# Editing a nanobody against a Bacillales DUF4362 domain-containing protein

The starting design was a nanobody set against a DUF4362 domain-containing protein from Bacillales, touching it with all three CDR loops and part of the framework.

Target sequence: MKRLMFTVVCSCMLAGCVTQQVAIPNNTYDFFAEDVVSKTRKGIDNVERFYAFFNNVENGKRDQVRIVEQTIEGKPIYVDVRYSNSKIDLKMDRSNDTYSDKKIVTTTCNQLNAIEVERRTDYYVSDCSDKEQHIIFSDY

Starting nanobody: EVQLVESGGGLVQPGRSLTLSCAASGFTVSDYIMGWYRQAPGKQRELVAAIYDDRLNYADSVKGRFTISRDNAKNSIYLQMNSLRPEDTALYYCAAKEFFSPEIYWGQGTQVTVSS

Folding the sequences together gives this model.
Amino acid sequence: MKRLMFTVVCSCMLAGCVTQQVAIPNNTYDFFAEDVVSKTRKGIDNVERFYAFFNNVENGKRDQVRIVEQTIEGKPIYVDVRYSNSKIDLKMDRSNDTYSDKKIVTTTCNQLNAIEVERRTDYYVSDCSDKEQHIIFSDY
Amino acid sequence: EVQLVESGGGLVQPGRSLTLSCAASGFTVSDYIMGWYRQAPGKQRELVAAIYDDRLNYADSVKGRFTISRDNAKNSIYLQMNSLRPEDTALYYCAAKEFFSPEIYWGQGTQVTVSS
């Protein structure tokens, strides 16, 4: 796979061209807003989209969802989940969370499960390549 | 090796239509977020349209005039551009991105010029 390198230059590199990697907003979820579930202090926006994702995974239907949470300071935490080819791919980006022991998690898992805990349901992935289970969403 | 080859650019009069094509090799287009970007002289490259699975997105400036589509059998995406305007003049790029990767793979670009 070919990567483009950042090159900026007015310089006279003749092949200046060289290799140019343009800084582009690559937040593709801004362009697919219907696939974003947001947890805020006021509640969960678009929660039904997560339930549709869970149902699609149970039915073997390809799907994806982004869950956005906030740190105590109000900075975003991203939980990106994709189901395709009988696998669940997970990326959790907690790089903005000062209190997290793990800032970035990227793994592939075989199962998505739900468990009721007191007054909420926790949704977690299991049988993952990193040998851990990960809660991806809680509907509280 | 990932390759994206655009074609279909050219000089057209305002109000006319043009279809851009992007043939992909080295990966399957249905597994990637595919898109068209454009860069006008002196401006930043901007997203025009994107397609992933059954999701479509368009820049506000092209909604209703441009249509992105995908043909899995030909491993290609297209951009149908109708009602072209001089401000659509730009170098148009096909782009591919794996879902979780920050990397974007680019084609060489095809020029679209809308002028009287």

Numbering is sequential along each chain, and residues are the binder's unless assigned to the target. Asp31 in CDR1 paired with the target's Arg62. CDR2 covered the target's Phe31 and Phe32, while Phe99 and Phe100 in CDR3 lay on its strands.

Structures and outcomes alike were computed: a prediction, not an experiment, settled each comparison. Every mutant was compared with the reference, the best design so far.

## Tyrosine 105 to tryptophan

Computed binding stayed about level, and the edit was dropped. Neither ring made a lasting target contact from this CDR3 position, although the pose shifted.

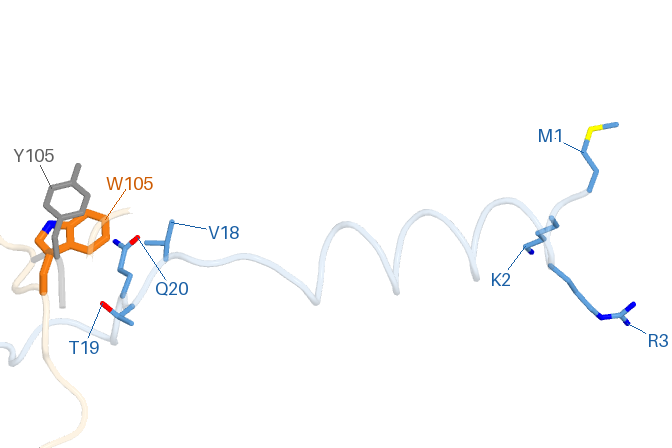
Tyrosine 105 to tryptophan, with the old side chain gray, the new one orange, and target residues including Thr19 and Gln20 blue. Each close-up shows one of several predicted models, with close polar atoms joined by dashes; a bond that most other predictions lack is treated as absent in the text.

## Asparagine 57 to glycine, phenylalanine 100 to tyrosine, tyrosine 105 to serine

This mutant was expected to be a weaker binder and was discarded. Asn57 had hydrogen-bonded to the backbone of the target's Phe31, and Phe100 had rested on the target's strands. The mutant could not be placed reliably, and no single edit could be blamed.

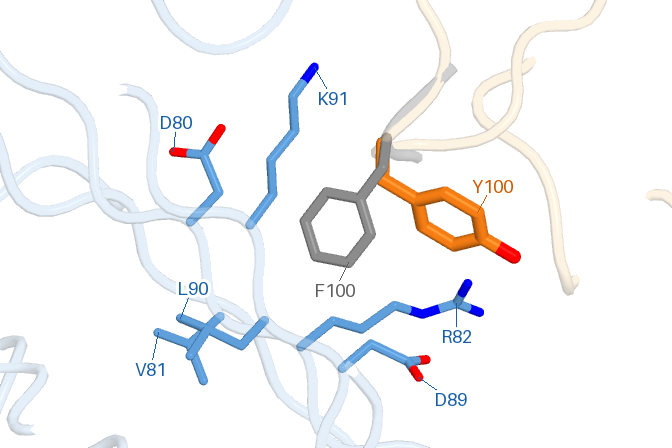
Phenylalanine 100 to tyrosine, overlaid on the reference pose, with target Asp80, Val81 and Leu90.

## Tyrosine 52 to valine

Computed binding went up, making this mutant the reference. In CDR2, Tyr52 had touched the target's Phe32 and Gln64 and hydrogen-bonded to its Arg82. Valine kept only the first contact. As the pose shifted, Arg55 lost some packing, but Asp53 gained a salt bridge to the target's Arg82. The smaller side chain may have made room for that pairing.

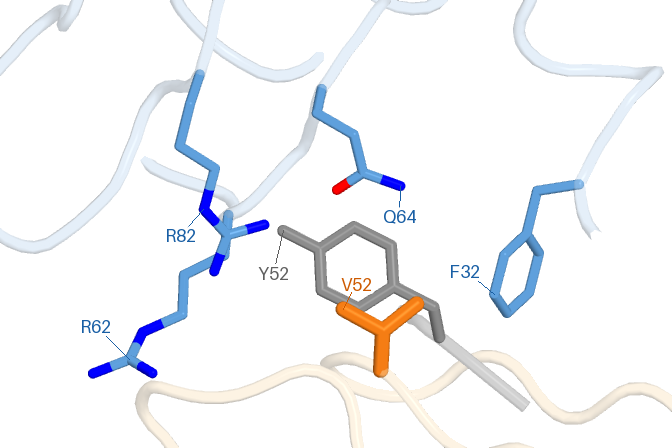
Tyrosine 52 to valine, with target Phe32, Gln64 and Arg82.

## Asparagine 57 to arginine, proline 102 to aspartate, isoleucine 104 to threonine

Predicted binding hardly moved, so the reference stood. Arg57 preserved the asparagine's contacts and added a salt bridge to the target's Glu34, while positions 102 and 104 lost touch with its Asn26. Gain and loss may have cancelled, or both may have mattered little.

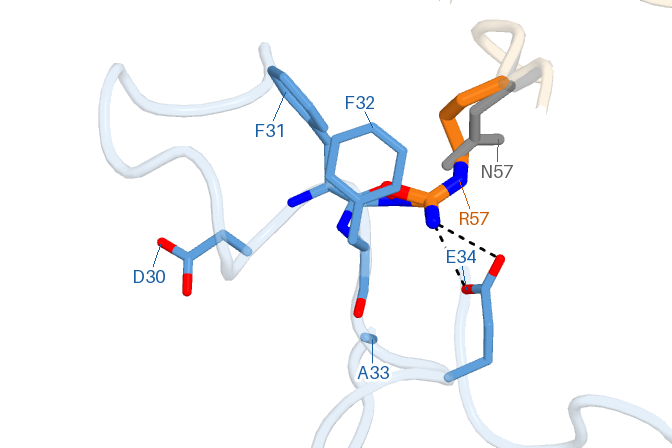
Asparagine 57 to arginine, with the old binder overlaid on the new pose, beside target Phe31, Phe32 and Glu34.

## Aspartate 53 to proline

This edit was predicted to weaken binding greatly and was rejected. No dependable pose emerged. Proline cannot replace the salt bridge to the target's Arg82, and its rigid backbone may also have distorted CDR2.

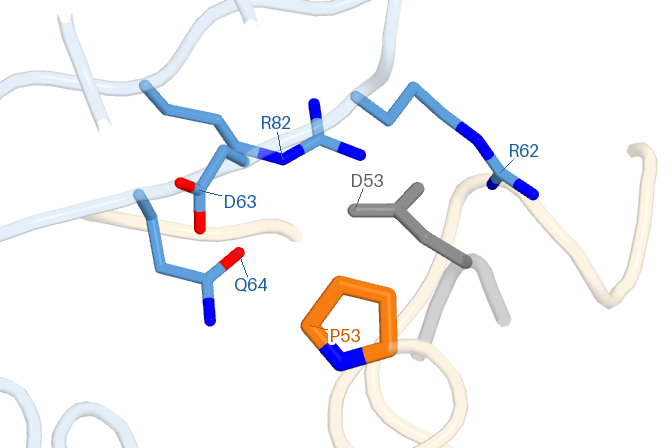
Aspartate 53 to proline, with target Arg62 and Arg82.

## Aspartate 31 to tryptophan

Computed binding went down sharply, so Asp31 stayed. It had formed a salt bridge with the target's Arg62. Either the lost charge or the added bulk could have been responsible, since the mutant's placement was uncertain.

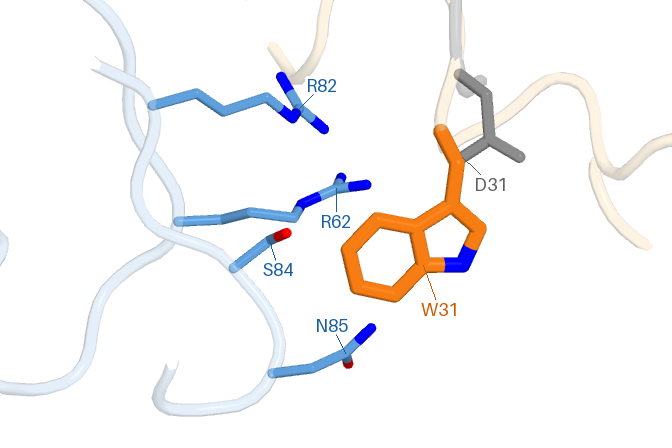
Aspartate 31 to tryptophan, with target Arg62, Arg82 and Asn85.

## Tyrosine 32 to leucine, valine 52 to threonine, leucine 56 to isoleucine

Together these edits were predicted to weaken binding, and none was kept. Only Val52 had made steady contact, against the target's Phe32. With no trustworthy pose for the mutant, the contacts left the cause unresolved.

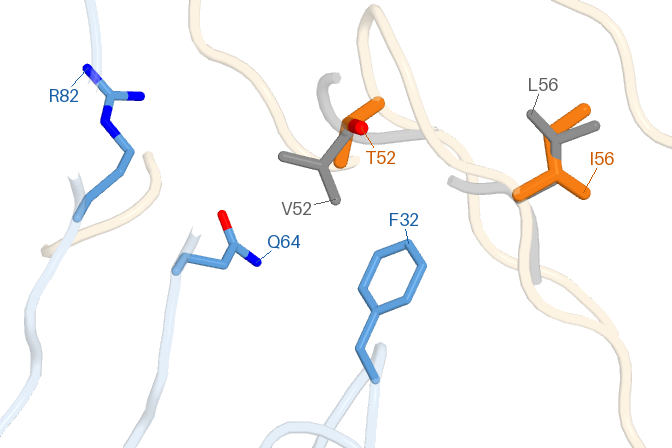
Valine 52 to threonine and leucine 56 to isoleucine, with target Phe32 and Gln64.

## Arginine 55 to histidine, isoleucine 104 to methionine, tyrosine 105 to glutamate

Computed binding went down, leaving the reference unchanged. Arg55 had formed salt bridges with Glu34 and Asp35 on a target helix. His55 instead touched the target's Phe32 and hydrogen-bonded to its Asp35. Met104 lost contact with the target's Asn26, and position 105 remained unengaged. Mostly neutral histidine plausibly suited the acidic patch less, though that edit was not isolated.

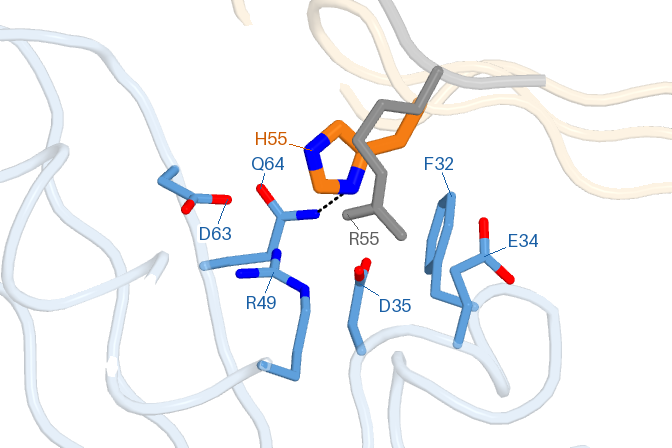
Arginine 55 to histidine, with target Phe32, Glu34 and Asp35.

## Isoleucine 104 to threonine

Alone, this edit left predicted binding much the same and was not adopted. Position 104 came away from the target's Asn26, and Lys97 from its Thr28, suggesting that both contacts were dispensable.

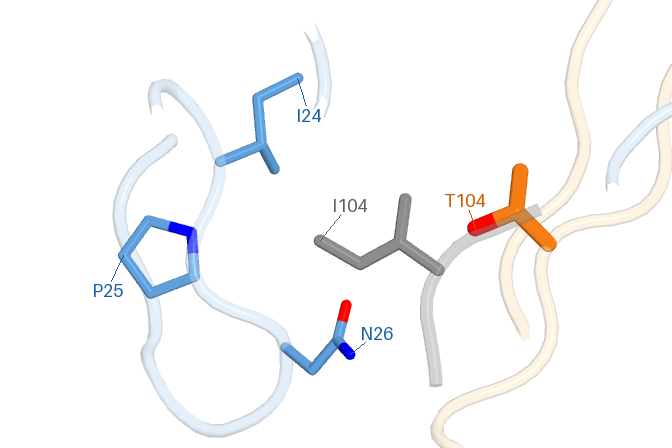
Isoleucine 104 to threonine, with target Ile24, Pro25 and Asn26.

## Arginine 55 to tyrosine

The mutant was expected to be a far weaker binder and was set aside. Its pose was unresolved, but neutral tyrosine cannot form salt bridges with the target's Glu34 and Asp35. As with histidine, the result suggested a preference for positive charge here.

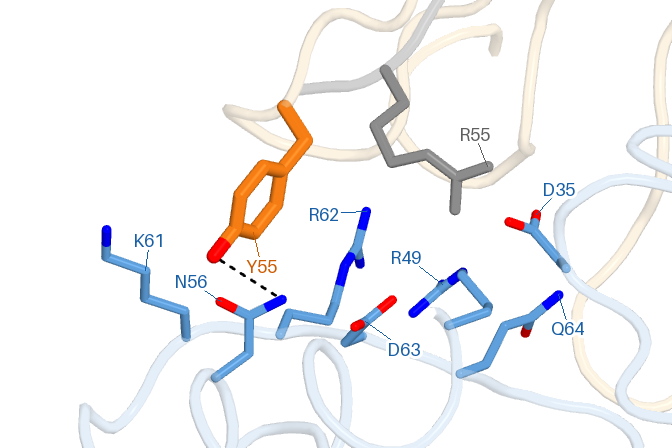
Arginine 55 to tyrosine, with target Asp35 and Arg49.

## Valine 52 to glutamine, leucine 56 to isoleucine

This pair was predicted to strengthen binding, and both edits entered the reference. Gln52 still lay against the target's Phe32, and its longer, amide-tipped side chain hydrogen-bonded to the target's Gln64. Position 56, previously unengaged, now grazed that same phenylalanine.

The pose shifted, bringing Ile33 onto the target's Phe31 and Phe32, and Tyr37 onto its Tyr29. Ser30 and Asp31 released the target's Arg62, and Lys97 left its Thr28. The new hydrogen bond and aromatic packing may have outweighed these losses, but neither edit was tested alone.

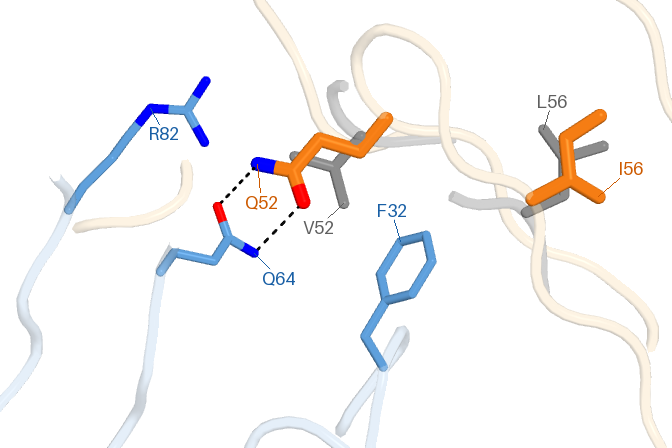
Valine 52 to glutamine and leucine 56 to isoleucine, with target Phe32, Gln64 and Arg82.

## Isoleucine 33 to methionine, proline 102 to serine, glutamate 103 to serine

Computed binding went up, and all three edits were carried forward. Met33 in CDR1 covered the target's Phe31 and Phe32, as isoleucine had. Ser102 retained proline's backbone-to-backbone hydrogen bond with the target's Asn26, though not the bond to its side chain. Glu103 had only brushed that asparagine, whereas Ser103 skimmed the target's loop from Ala23 to Asn26.

Elsewhere, Ile104 left the target's Asn26, and Lys97 approached its like-charged Arg66. These contacts did not readily explain the gain.

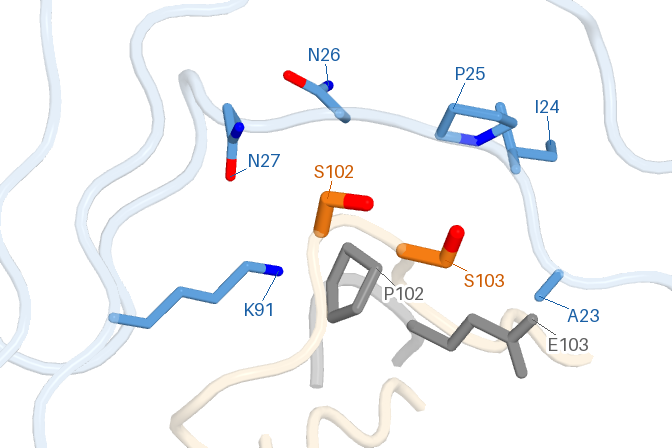
Proline 102 to serine and glutamate 103 to serine, with target Ala23 through Asn27.

## Alanine 95 to isoleucine, phenylalanine 100 to histidine

A far weaker binder was predicted, and the reference held. Ala95 had sat against the target's Phe31, but Ile95 made no steady contact, and Lys97 also left that ring. His100 abandoned the phenylalanine's site on the strands for the target's Thr106. Bulk at 95, polarity at 100, or both may have displaced CDR3.

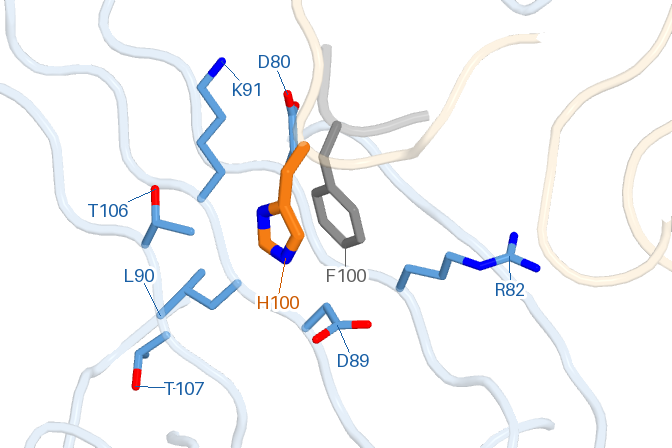
Phenylalanine 100 to histidine, with target Asp80, Lys91 and Thr106.

## Lysine 97 to isoleucine

Computed binding went down steeply, so lysine was retained. It had leaned on the target's Phe31 while sitting near its Arg66. Removing that like charge might have seemed helpful, yet no convincing pose resulted. Perhaps branched isoleucine could not fit where the long, flexible lysine did.

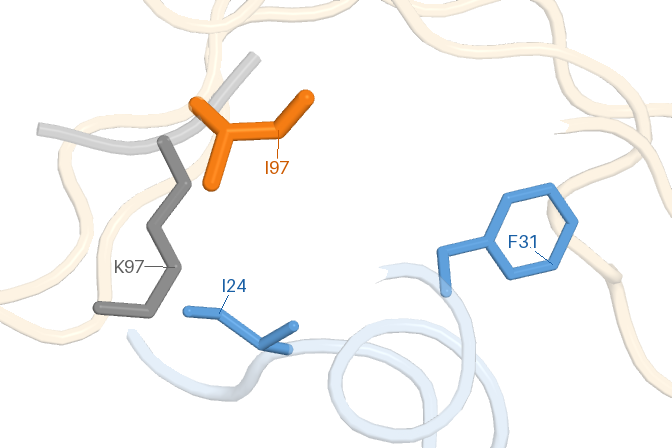
Lysine 97 to isoleucine, with target Ile24 and Phe31.

## Alanine 95 to aspartate, alanine 96 to leucine, phenylalanine 99 to leucine

These CDR3 edits were predicted to weaken binding severely and were dropped. Both alanines had touched the target's Phe31, Ala96 only faintly, and Phe99 had spanned its Gln64 and Asp80 through Arg82. Charge or crowding beside the target's ring, or reduced strand coverage, could have been responsible, but the mutant had no reliable pose.

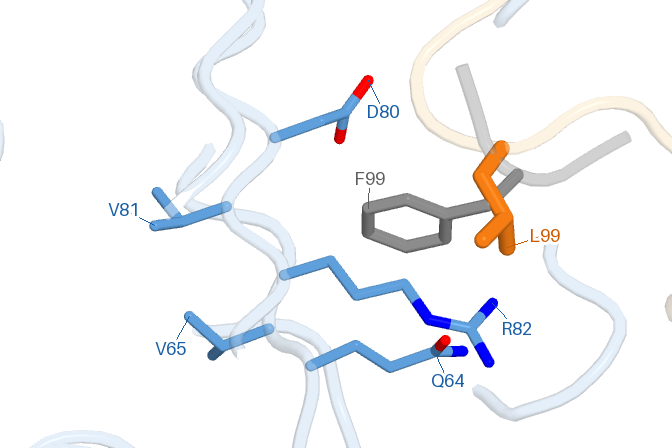
Phenylalanine 99 to leucine, overlaid on the reference pose, with target Gln64, Asp80 and Arg82.

## Phenylalanine 100 to leucine

Computed binding was essentially unchanged, and phenylalanine stayed. Leucine lost packing against the target's Leu90 and Lys91 but kept the backbone hydrogen bond to the latter, and still touched the target's Asp80, Arg82 and Asp89. Phe99 gained contact with the target's Val65. An aromatic ring therefore seemed optional at 100.

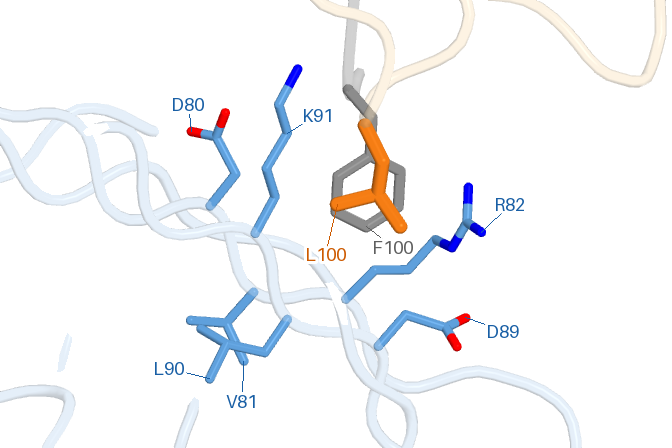
Phenylalanine 100 to leucine, with target Asp80, Arg82, Asp89 and Lys91.

## The final design and what the target favored

The best design carried Met33, Gln52, Ile56, Ser102 and Ser103. It was expected to be a far stronger binder than the start, with moderate confidence in its modelled interface.

Final nanobody: EVQLVESGGGLVQPGRSLTLSCAASGFTVSDYMMGWYRQAPGKQRELVAAIQDDRINYADSVKGRFTISRDNAKNSIYLQMNSLRPEDTALYYCAAKEFFSSSIYWGQGTQVTVSS

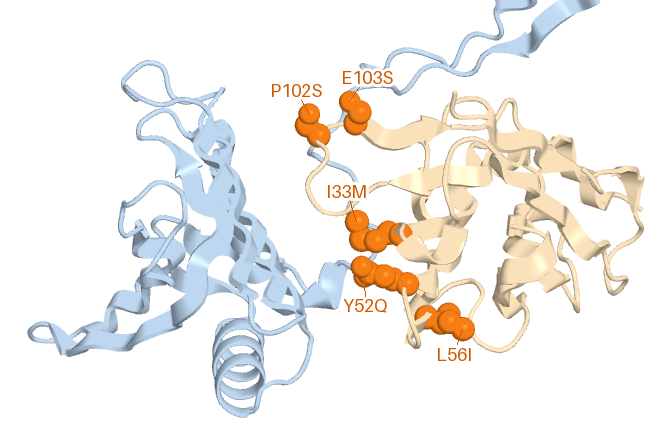
The final complex, with the target pale blue, the binder pale orange, and side chains that differ from the start as orange spheres.

The predictions favored close nonpolar packing around the target's Phe31 and Phe32, supplied by Met33, Leu47, Ala50, Ala95 and the long chain of Lys97. They also favored hydrophobic cover for the target's strands, with Phe99 beside either phenylalanine or leucine at 100. Polar partners bordered these patches: acidic Asp53 for the target's Arg82, basic Arg55 for its Asp35, and a side chain slimmer than tyrosine at 52, where glutamine reached its Gln64.

The predictions argued against tryptophan at 31, proline at 53, tyrosine at 55 and isoleucine at 97. Bulk or charge at 95 and more polar rings at 100 also looked unfavorable, though these were tried only alongside other edits.